# Editing a minibinder against a DUF1330 protein

The target is a DUF1330 domain-containing protein from Actinomycetota.

Target sequence: MAVYAVFEVELLTDPSPHDADGYERYRAAVPELIARFGGRYLVRAGSGTALEGRPTTARWHLVEFPDAESAQQFWNCPEYLAFKPLRAGAADVRAVLVEHPPG

Starting binder: SVLRMLARMRSLLKEIISVMEKMKVSEEDRKMFETIKQRFDEAEAMVEEFLRGEGGMSGGEAREEAEKLERKLEVLIVLQEVLLEKLEAKLNQ

The predicted pose of the binder on its target:
């Protein structure tokens, strides 16, 4: 059963050159890594329009994986674990895996 | 280009090995190196296969395959850069 990784990405203002470079390296590598585990972007770097609640300035990514195991394998693979810190100084990220409930 | 990226991968691997020889390497960093070595061997094989087949492709086909391969090589190059920077930081403490 397909699952959906939802990324809410708030870009930090005025990151240091080091942090900006790290984020660029992260952005260059992660899409191919997602593809390695069968993920595909349904939405990439989309802007959100609040239909209810607080306005959002975040960038949104919606990635479909073939199953929860594939998404977890991506999230925990050695490459992604090494890349995740590269974005810490340039972006505030919330990532959730959305699965169909059992039954 | 594919050839430029291959040269970069090889240079980074040599540099990582050189730095590791100068220090006691943590279990975590050794595991990351083993992952890099595995991915490096796979990447060299993919590049060699691409170069063998390039002459049998149209210009458009060759470009598409090169771009696909380059995206895969980029993951390895970033991983190598991450490990190298980590090791250099530890060596300079």
């Amino acid at each position: 059963m397909a699952v959906y990784a939802v990324f809410e990405v708030e870009l930090l203002t005025d990151p240091s050159p080091h942090d900006a470079d790290g984020y660029e390296r992260y952005r260059a590598a992660v899409p191919e890594l997602i593809a390695r585990f069968g993920g595909r972007y349904l939405v990439r770097a989309g802007s959100g329009t609040a239909l209810e609640g607080r306005p959002t300035t975040a960038r949104w990514h919606l990635v479909e994986f073939p199953d929860a195991e594939s998404a977890q394998q991506f999230w925990n693979c050695p490459e992604y674990l090494a890349f995740k810190p590269l974005r810490a100084g340039a972006a505030d990220v919330r990532a959730v895996l959305v699965e169909h409930p059992p039954g | 280009s594919v050839l430029r990226m291959l040269a970069r991968m090889r240079s980074l691997l040599k540099e990582i090995i050189s730095v590791m020889e100068k220090m006691k390497v943590s279990e975590e960093d050794r595991k990351m190196f083993e992952t890099i070595k595995q991915r490096f061997d796979e990447a060299e094989a993919m590049v060699e296969e691409f170069l063998r087949g390039e002459g049998g492709m149209s210009g458009g086909e060759a470009r598409e395959e090169a771009e696909k391969l380059e995206r895969k090589l980029e993951v390895l190059i970033v991983l190598q850069e991450v490990l190298l920077e980590k090791l250099e930081a530890k060596l300079n403490q």

All structures and changes in binding here are computed by a model, not measured.

## Glutamate 21 to lysine

Binder Glu21, on helix 1, has no steady contact with the target. What happens on changing glutamate 21 to lysine?

Result: Predicted binding is about the same, so the start remains the running best. Lys21 also lacks a partner, which probably explains why its charge matters little.

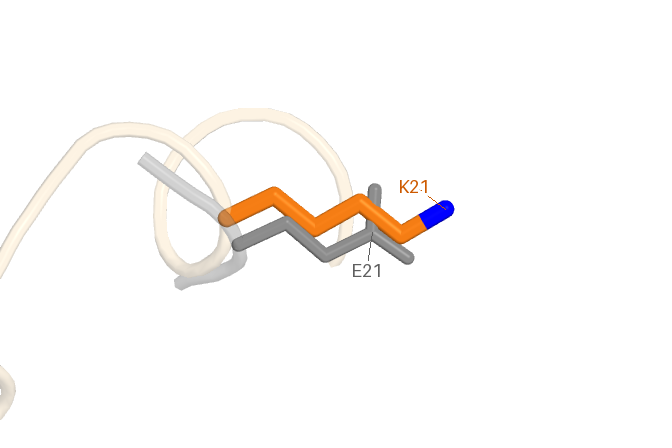
Glutamate 21 to lysine, with the old side chain gray and the new orange; target residues, blue in other close-ups, are too distant to draw. Here and below, any dashes link polar atoms that lie close in one sampled model; the text follows the consensus of the predictions, so the two can differ.

## Arginine 39 to glutamate

Binder Arg39, on helix 2, forms a salt bridge with target Glu79 but lies near the like-charged target Arg36. How does changing arginine 39 to glutamate fare?

Result: The design is predicted to bind far worse and is dropped. No reliable pose emerges; repulsion from target Glu79 plausibly outweighs any attraction to Arg36.

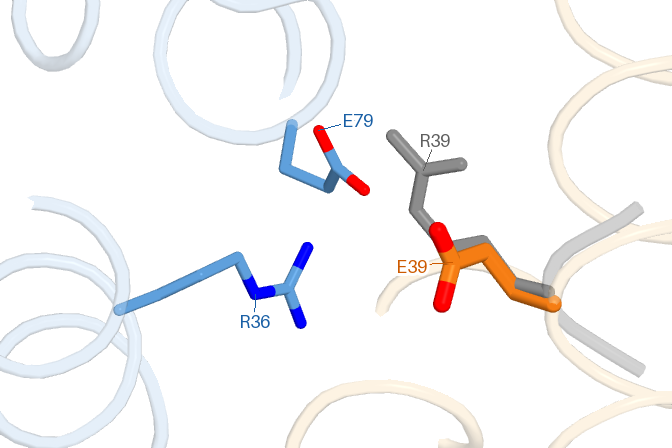
Arginine 39 to glutamate, overlaid on the earlier pose, with target Arg36 and Glu79.

## Arginine 39 to lysine

What about arginine 39 to lysine, which keeps the positive charge that pairs with target Glu79?

Result: This comes out far behind in the prediction, and arginine stays. Lys39 remains near target Arg36 without the salt bridge, and binder Thr35 loses target Pro78. Arginine's longer reach and forked tip may matter as much as its charge.

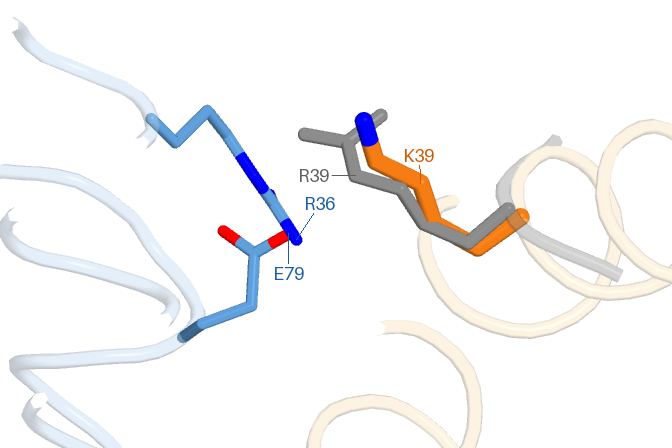
Arginine 39 to lysine, with target Arg36 and Glu79.

## Methionine 32 to alanine

Binder Met32, on helix 2, rests against target Ala82. What follows from trimming methionine 32 to alanine?

Result: Predicted binding is far worse, so methionine stays. Ala32 makes no steady contact, and binder Val78 loses target Arg25. A lone methyl group is probably too short to supply methionine's nonpolar packing.

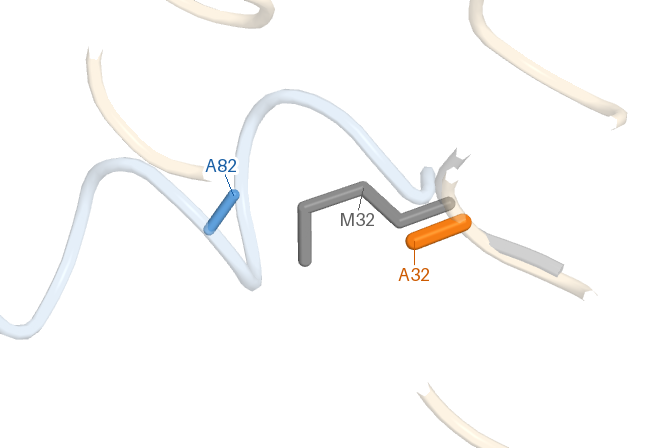
Methionine 32 to alanine, with target Ala82.

## Lysine 72 to arginine

Binder Lys72, on helix 3, lies against target Glu32. What does changing lysine 72 to arginine do?

Result: The prediction is about level, and the edit is not kept. Arg72 still touches target Glu32, and binder Arg71 gains a salt bridge to it. However, Arg72 sits near the positive target Arg36, and binder Val78 loses target Arg25, so the effects may cancel.

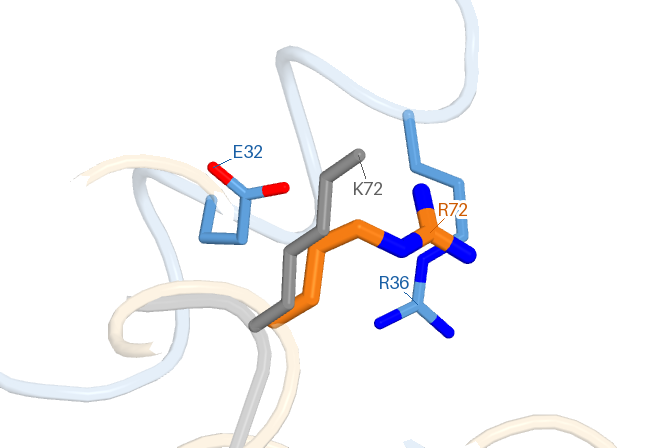
Lysine 72 to arginine, with target Glu32 and Arg36.

## Valine 82 to phenylalanine

Binder Val82, on helix 3, meets target Leu86. How does enlarging valine 82 to phenylalanine turn out?

Result: The design is predicted to bind worse and is set aside. The ring meets target Leu81, Ala82 and Pro85 instead. Binder Val78 trades target Arg25 and Ala29 for Ala82 and Leu86, while binder Thr35 loses target Pro78, suggesting that the bulk shifts the binder.

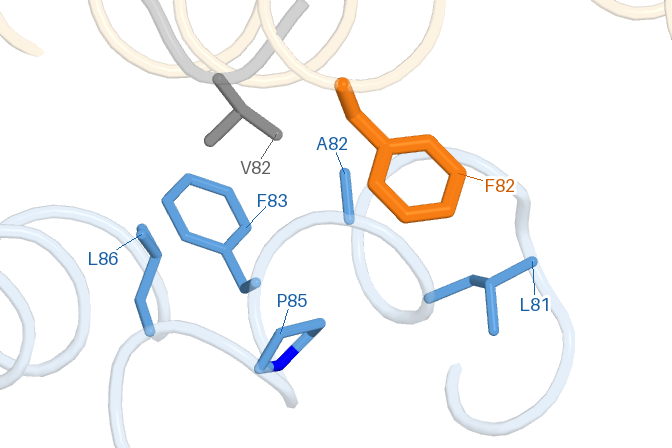
Valine 82 to phenylalanine, with target Leu81, Ala82, Pro85 and Leu86.

## Leucine 6 to arginine and valine 78 to threonine

Binder Leu6, on helix 1, has no steady target contact, while Val78, on helix 3, touches target Arg25, Ala29 and Phe83. What comes of changing leucine 6 to arginine and valine 78 to threonine?

Result: The pair comes out ahead in the prediction and becomes the running best. Arg6 stays off the interface, Thr78 keeps target Ala29 and Phe83 but not Arg25, and binder Val75 gains target Leu33. Threonine's valine-like shape may preserve the fit, but neither edit can be credited alone.

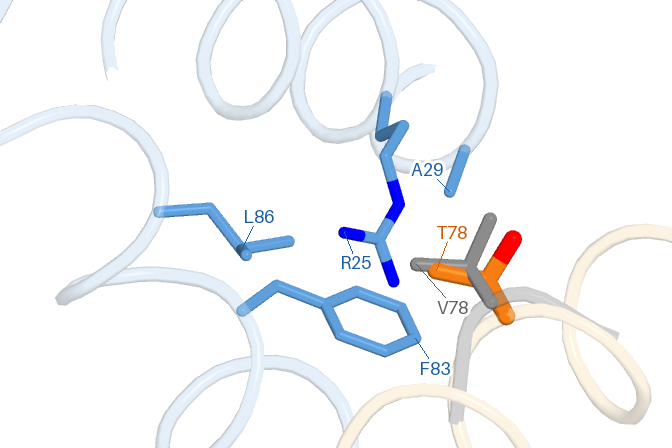
Valine 78 to threonine, with target Arg25, Ala29, Phe83 and Leu86.

## Valine 82 to tyrosine and glutamate 85 to aspartate

On helix 3, binder Val82 touches target Leu86, and binder Glu85 forms a salt bridge with target Arg25. What about valine 82 to tyrosine together with glutamate 85 to aspartate?

Result: Predicted binding is far worse, and neither edit is kept. Tyr82 meets target Leu81, Ala82 and Pro85, Asp85 has no steady partner, and binder Val75 loses target Glu32 and Leu33. The ring may displace the helix, and aspartate may be too short for the bridge.

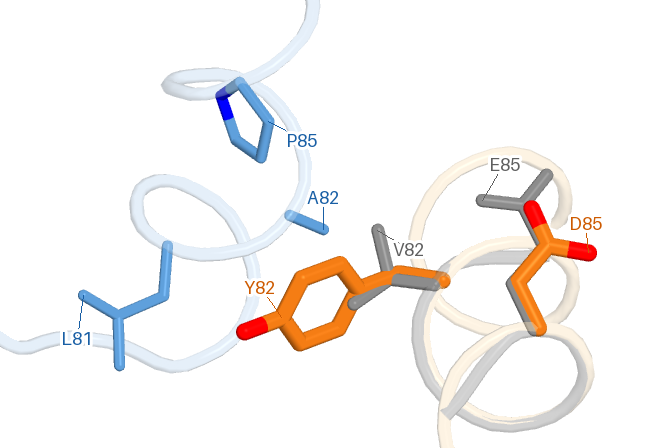
Valine 82 to tyrosine and glutamate 85 to aspartate, with the old binder overlaid on the new pose beside target Leu81, Ala82 and Pro85.

## Leucine 79 to phenylalanine

Binder Leu79, on helix 3, sits against target Glu79 and Phe83. How does changing leucine 79 to phenylalanine fare?

Result: This design is predicted to bind better and becomes the running best. Phe79 keeps both contacts and adds target Pro78 and Ala82. Binder Val82 also gains target Ala82, though binder Val75 loses target Leu33 and Glu79. The flat ring probably covers this patch more fully.

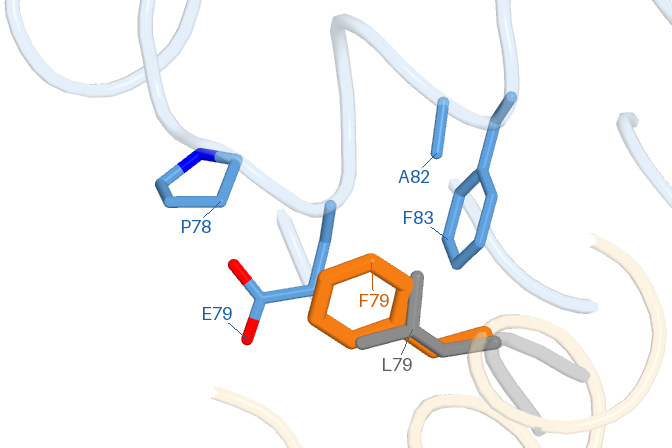
Leucine 79 to phenylalanine, with target Pro78, Glu79, Ala82 and Phe83.

## Valine 75 to lysine

Binder Val75, on helix 3, nestles against target Glu32 and Phe83. What happens on changing valine 75 to lysine?

Result: It falls far behind in the prediction and is dropped. The model cannot place the binder reliably. Despite the nearby glutamate, this spot probably cannot house a long, charged side chain.

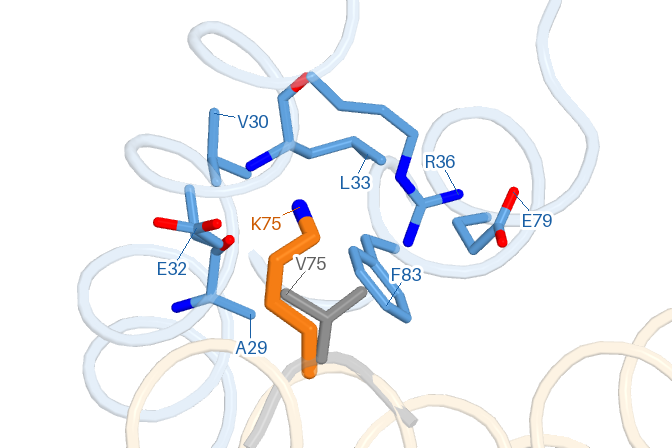
Valine 75 to lysine, overlaid on the earlier pose, with target Glu32, Leu33, Glu79 and Phe83.

## Glutamate 74 to aspartate and phenylalanine 79 to tryptophan

Binder Glu74, on helix 3, grazes target Ala28, while binder Phe79 covers target Pro78, Glu79, Ala82 and Phe83. What follows from glutamate 74 to aspartate plus phenylalanine 79 to tryptophan?

Result: The pair is predicted to bind far worse and is discarded. Its pose is uncertain. Tryptophan may be too large for the patch, although aspartate could share the blame.

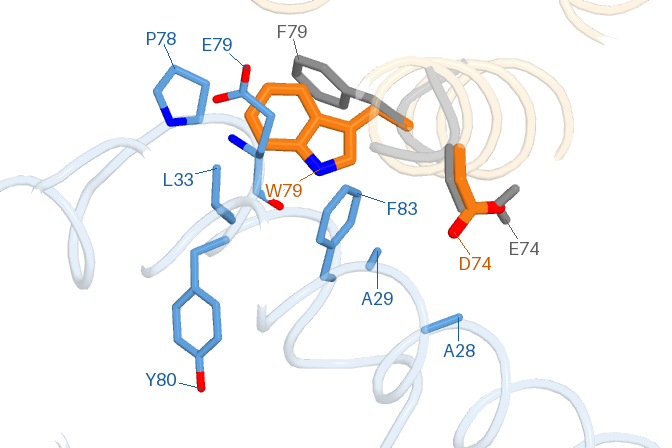
Glutamate 74 to aspartate and phenylalanine 79 to tryptophan, overlaid on the earlier pose, with target Ala28, Pro78, Glu79 and Phe83.

## Glutamate 81 to glutamine

Binder Glu81, on helix 3, forms a salt bridge with target Arg25. What does neutralizing glutamate 81 to glutamine do?

Result: Predicted binding hardly moves, and glutamate stays. Gln81 only brushes target Arg25. The bridge may be dispensable because binder Glu85 pairs with the same arginine.

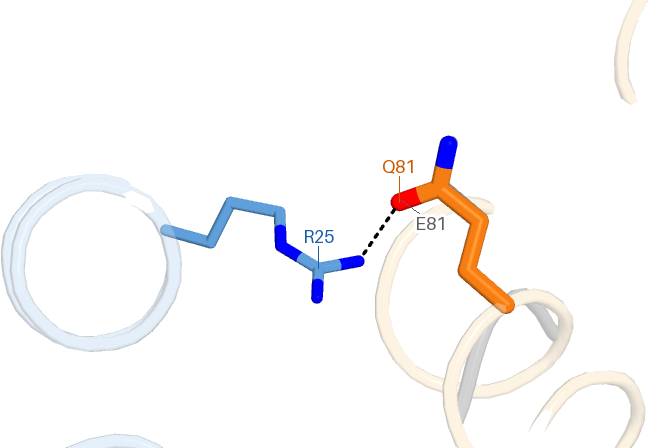
Glutamate 81 to glutamine, with target Arg25.

## Lysine 72 to histidine and phenylalanine 79 to leucine

Binder Lys72 touches target Glu32, and binder Phe79 spans target Pro78, Glu79, Ala82 and Phe83. How do lysine 72 to histidine and phenylalanine 79 to leucine fare together?

Result: They come out far behind in the prediction, and neither is kept. His72 hydrogen-bonds to target Glu32, but Leu79 gives up target Pro78 and Ala82, and binder Thr35 also loses that proline. Removing the ring probably hurts, as the earlier single edit suggests, though histidine may contribute.

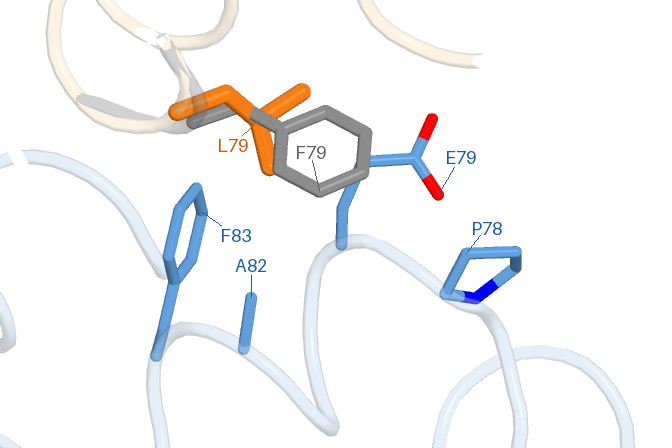
Phenylalanine 79 to leucine, with target Pro78, Glu79, Ala82 and Phe83.

## Arginine 71 to tyrosine

Binder Arg71, on helix 3, leans on target Glu32. What comes of changing arginine 71 to tyrosine?

Result: The design is predicted to bind worse, so arginine stays. Tyr71 scarcely reaches target Glu32, an acidic residue that likely prefers a flexible, positive partner.

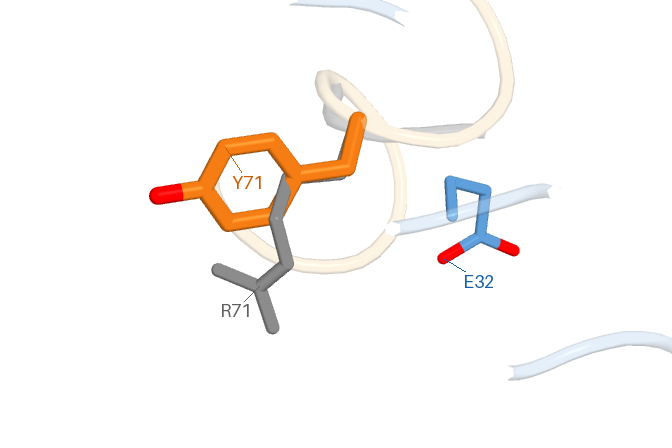
Arginine 71 to tyrosine, with target Glu32.

## Phenylalanine 79 to tyrosine

Binder Phe79 lies across target Pro78, Glu79, Ala82 and Phe83. What about phenylalanine 79 to tyrosine, which adds a hydroxyl?

Result: Predicted binding is far worse, and phenylalanine stays. Tyr79 touches the same residues, while binder Val82 loses target Ala82. The contacts hardly explain so large a drop; burying the hydroxyl may be costly.

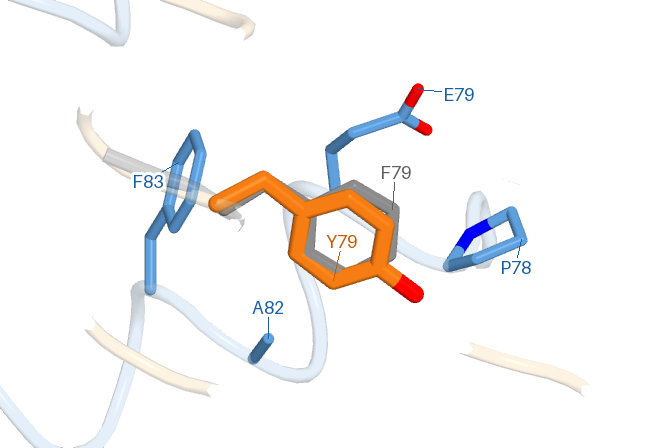
Phenylalanine 79 to tyrosine, with target Pro78, Glu79, Ala82 and Phe83.

## Glutamate 74 to leucine

Binder Glu74 makes only glancing contact with target Ala28. How does changing glutamate 74 to leucine turn out?

Result: The prediction puts it ahead, making it the running best. Leu74 settles against target Ala28, and binder Val75 regains target Glu79. A nonpolar side chain probably suits alanine's methyl group better than a carboxylate does.

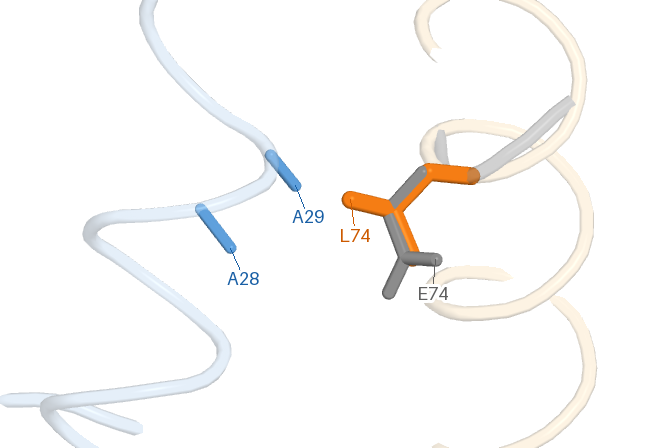
Glutamate 74 to leucine, with target Ala28 and Ala29.

## Arginine 39 to histidine

Binder Arg39 still bridges to target Glu79 near target Arg36. What does changing arginine 39 to histidine do?

Result: This design is predicted to bind worse and is dropped. His39 hydrogen-bonds to target Glu79, which binder Val75 no longer touches. A shorter, mostly neutral side chain seems to replace the salt bridge only partly.

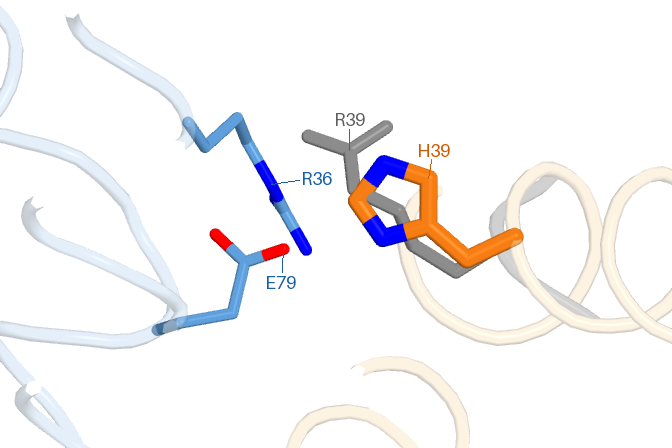
Arginine 39 to histidine, with target Arg36 and Glu79.

## Valine 75 to aspartate

Binder Val75 now contacts target Glu32, Glu79 and Phe83. What follows from valine 75 to aspartate?

Result: It lands far behind in the prediction, and valine stays. No dependable pose is found. Burying a negative charge between the target's glutamates is probably unfavorable.

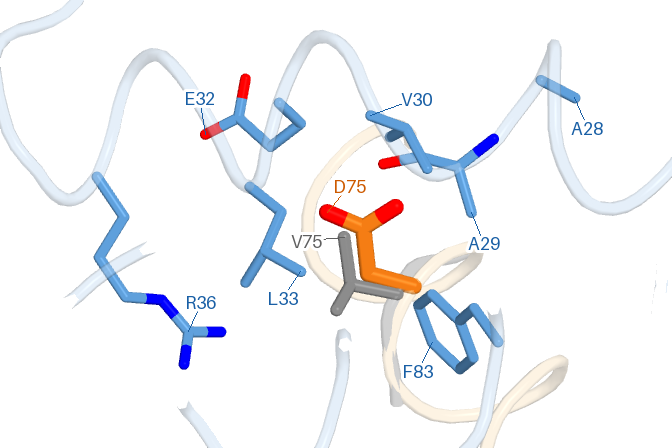
Valine 75 to aspartate, overlaid on the earlier pose, with target Ala29, Glu32, Leu33 and Phe83.

## Valine 75 to phenylalanine

With binder Val75 against target Glu32, Glu79 and Phe83, how does the nonpolar edit of valine 75 to phenylalanine fare?

Result: The design is predicted to bind far worse and is not kept. Its placement is uncertain, but the ring likely needs more room than this site offers.

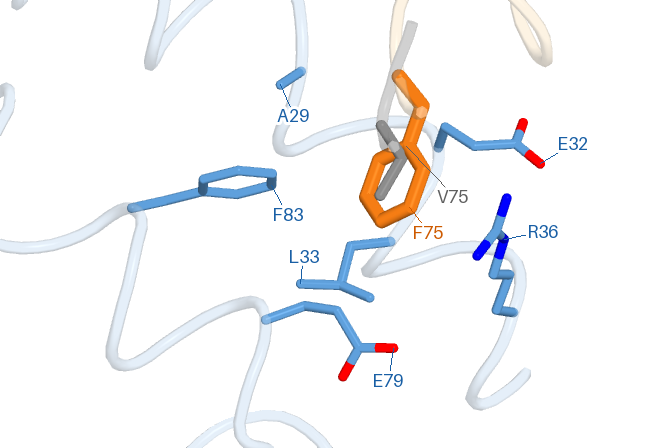
Valine 75 to phenylalanine, with target Glu32, Leu33, Glu79 and Phe83.

## What this target wants from a binder

The best design overall carries leucine 6 to arginine, glutamate 74 to leucine, valine 78 to threonine and leucine 79 to phenylalanine. It is predicted to bind far better than the start, with a confidently modelled interface.

Final binder: SVLRMRARMRSLLKEIISVMEKMKVSEEDRKMFETIKQRFDEAEAMVEEFLRGEGGMSGGEAREEAEKLERKLLVLITFQEVLLEKLEAKLNQ

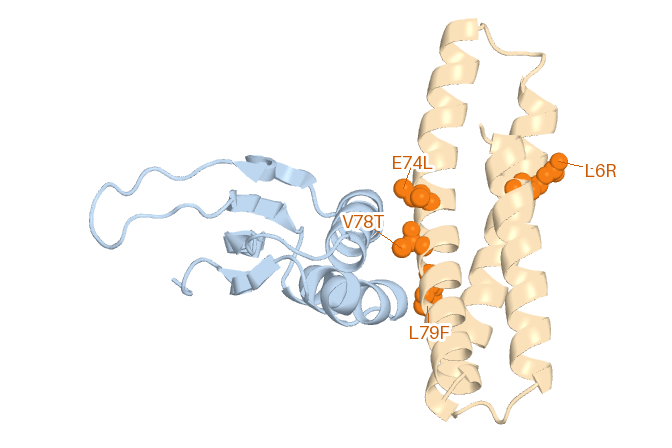
The final complex, with the target pale blue, the binder pale orange and side chains that differ from the start as orange spheres.

The predictions favor a closely fitted nonpolar core on binder helix 3: small Val75 against target Phe83, Phe79 across target Pro78, Glu79, Ala82 and Phe83, and compact Val82 against target Leu86. Binder Leu74 extends this surface to target Ala28. Binder Thr78 fits alongside, though its own contribution is not isolated.

Around that core, they favor binder Arg39 facing target Glu79 and binder Arg71 facing target Glu32. Binder Glu81 and Glu85 pair with target Arg25, although the charge at 81 appears optional. Methionine is preferred to alanine at binder position 32, even though it is not among the final contacts.

In the binder, the predictions argue against charge or bulk at 75, aromatic rings at 82, tyrosine at 71 or 79, and possibly tryptophan at 79. At 39, even the like-charged lysine is a poor substitute for arginine.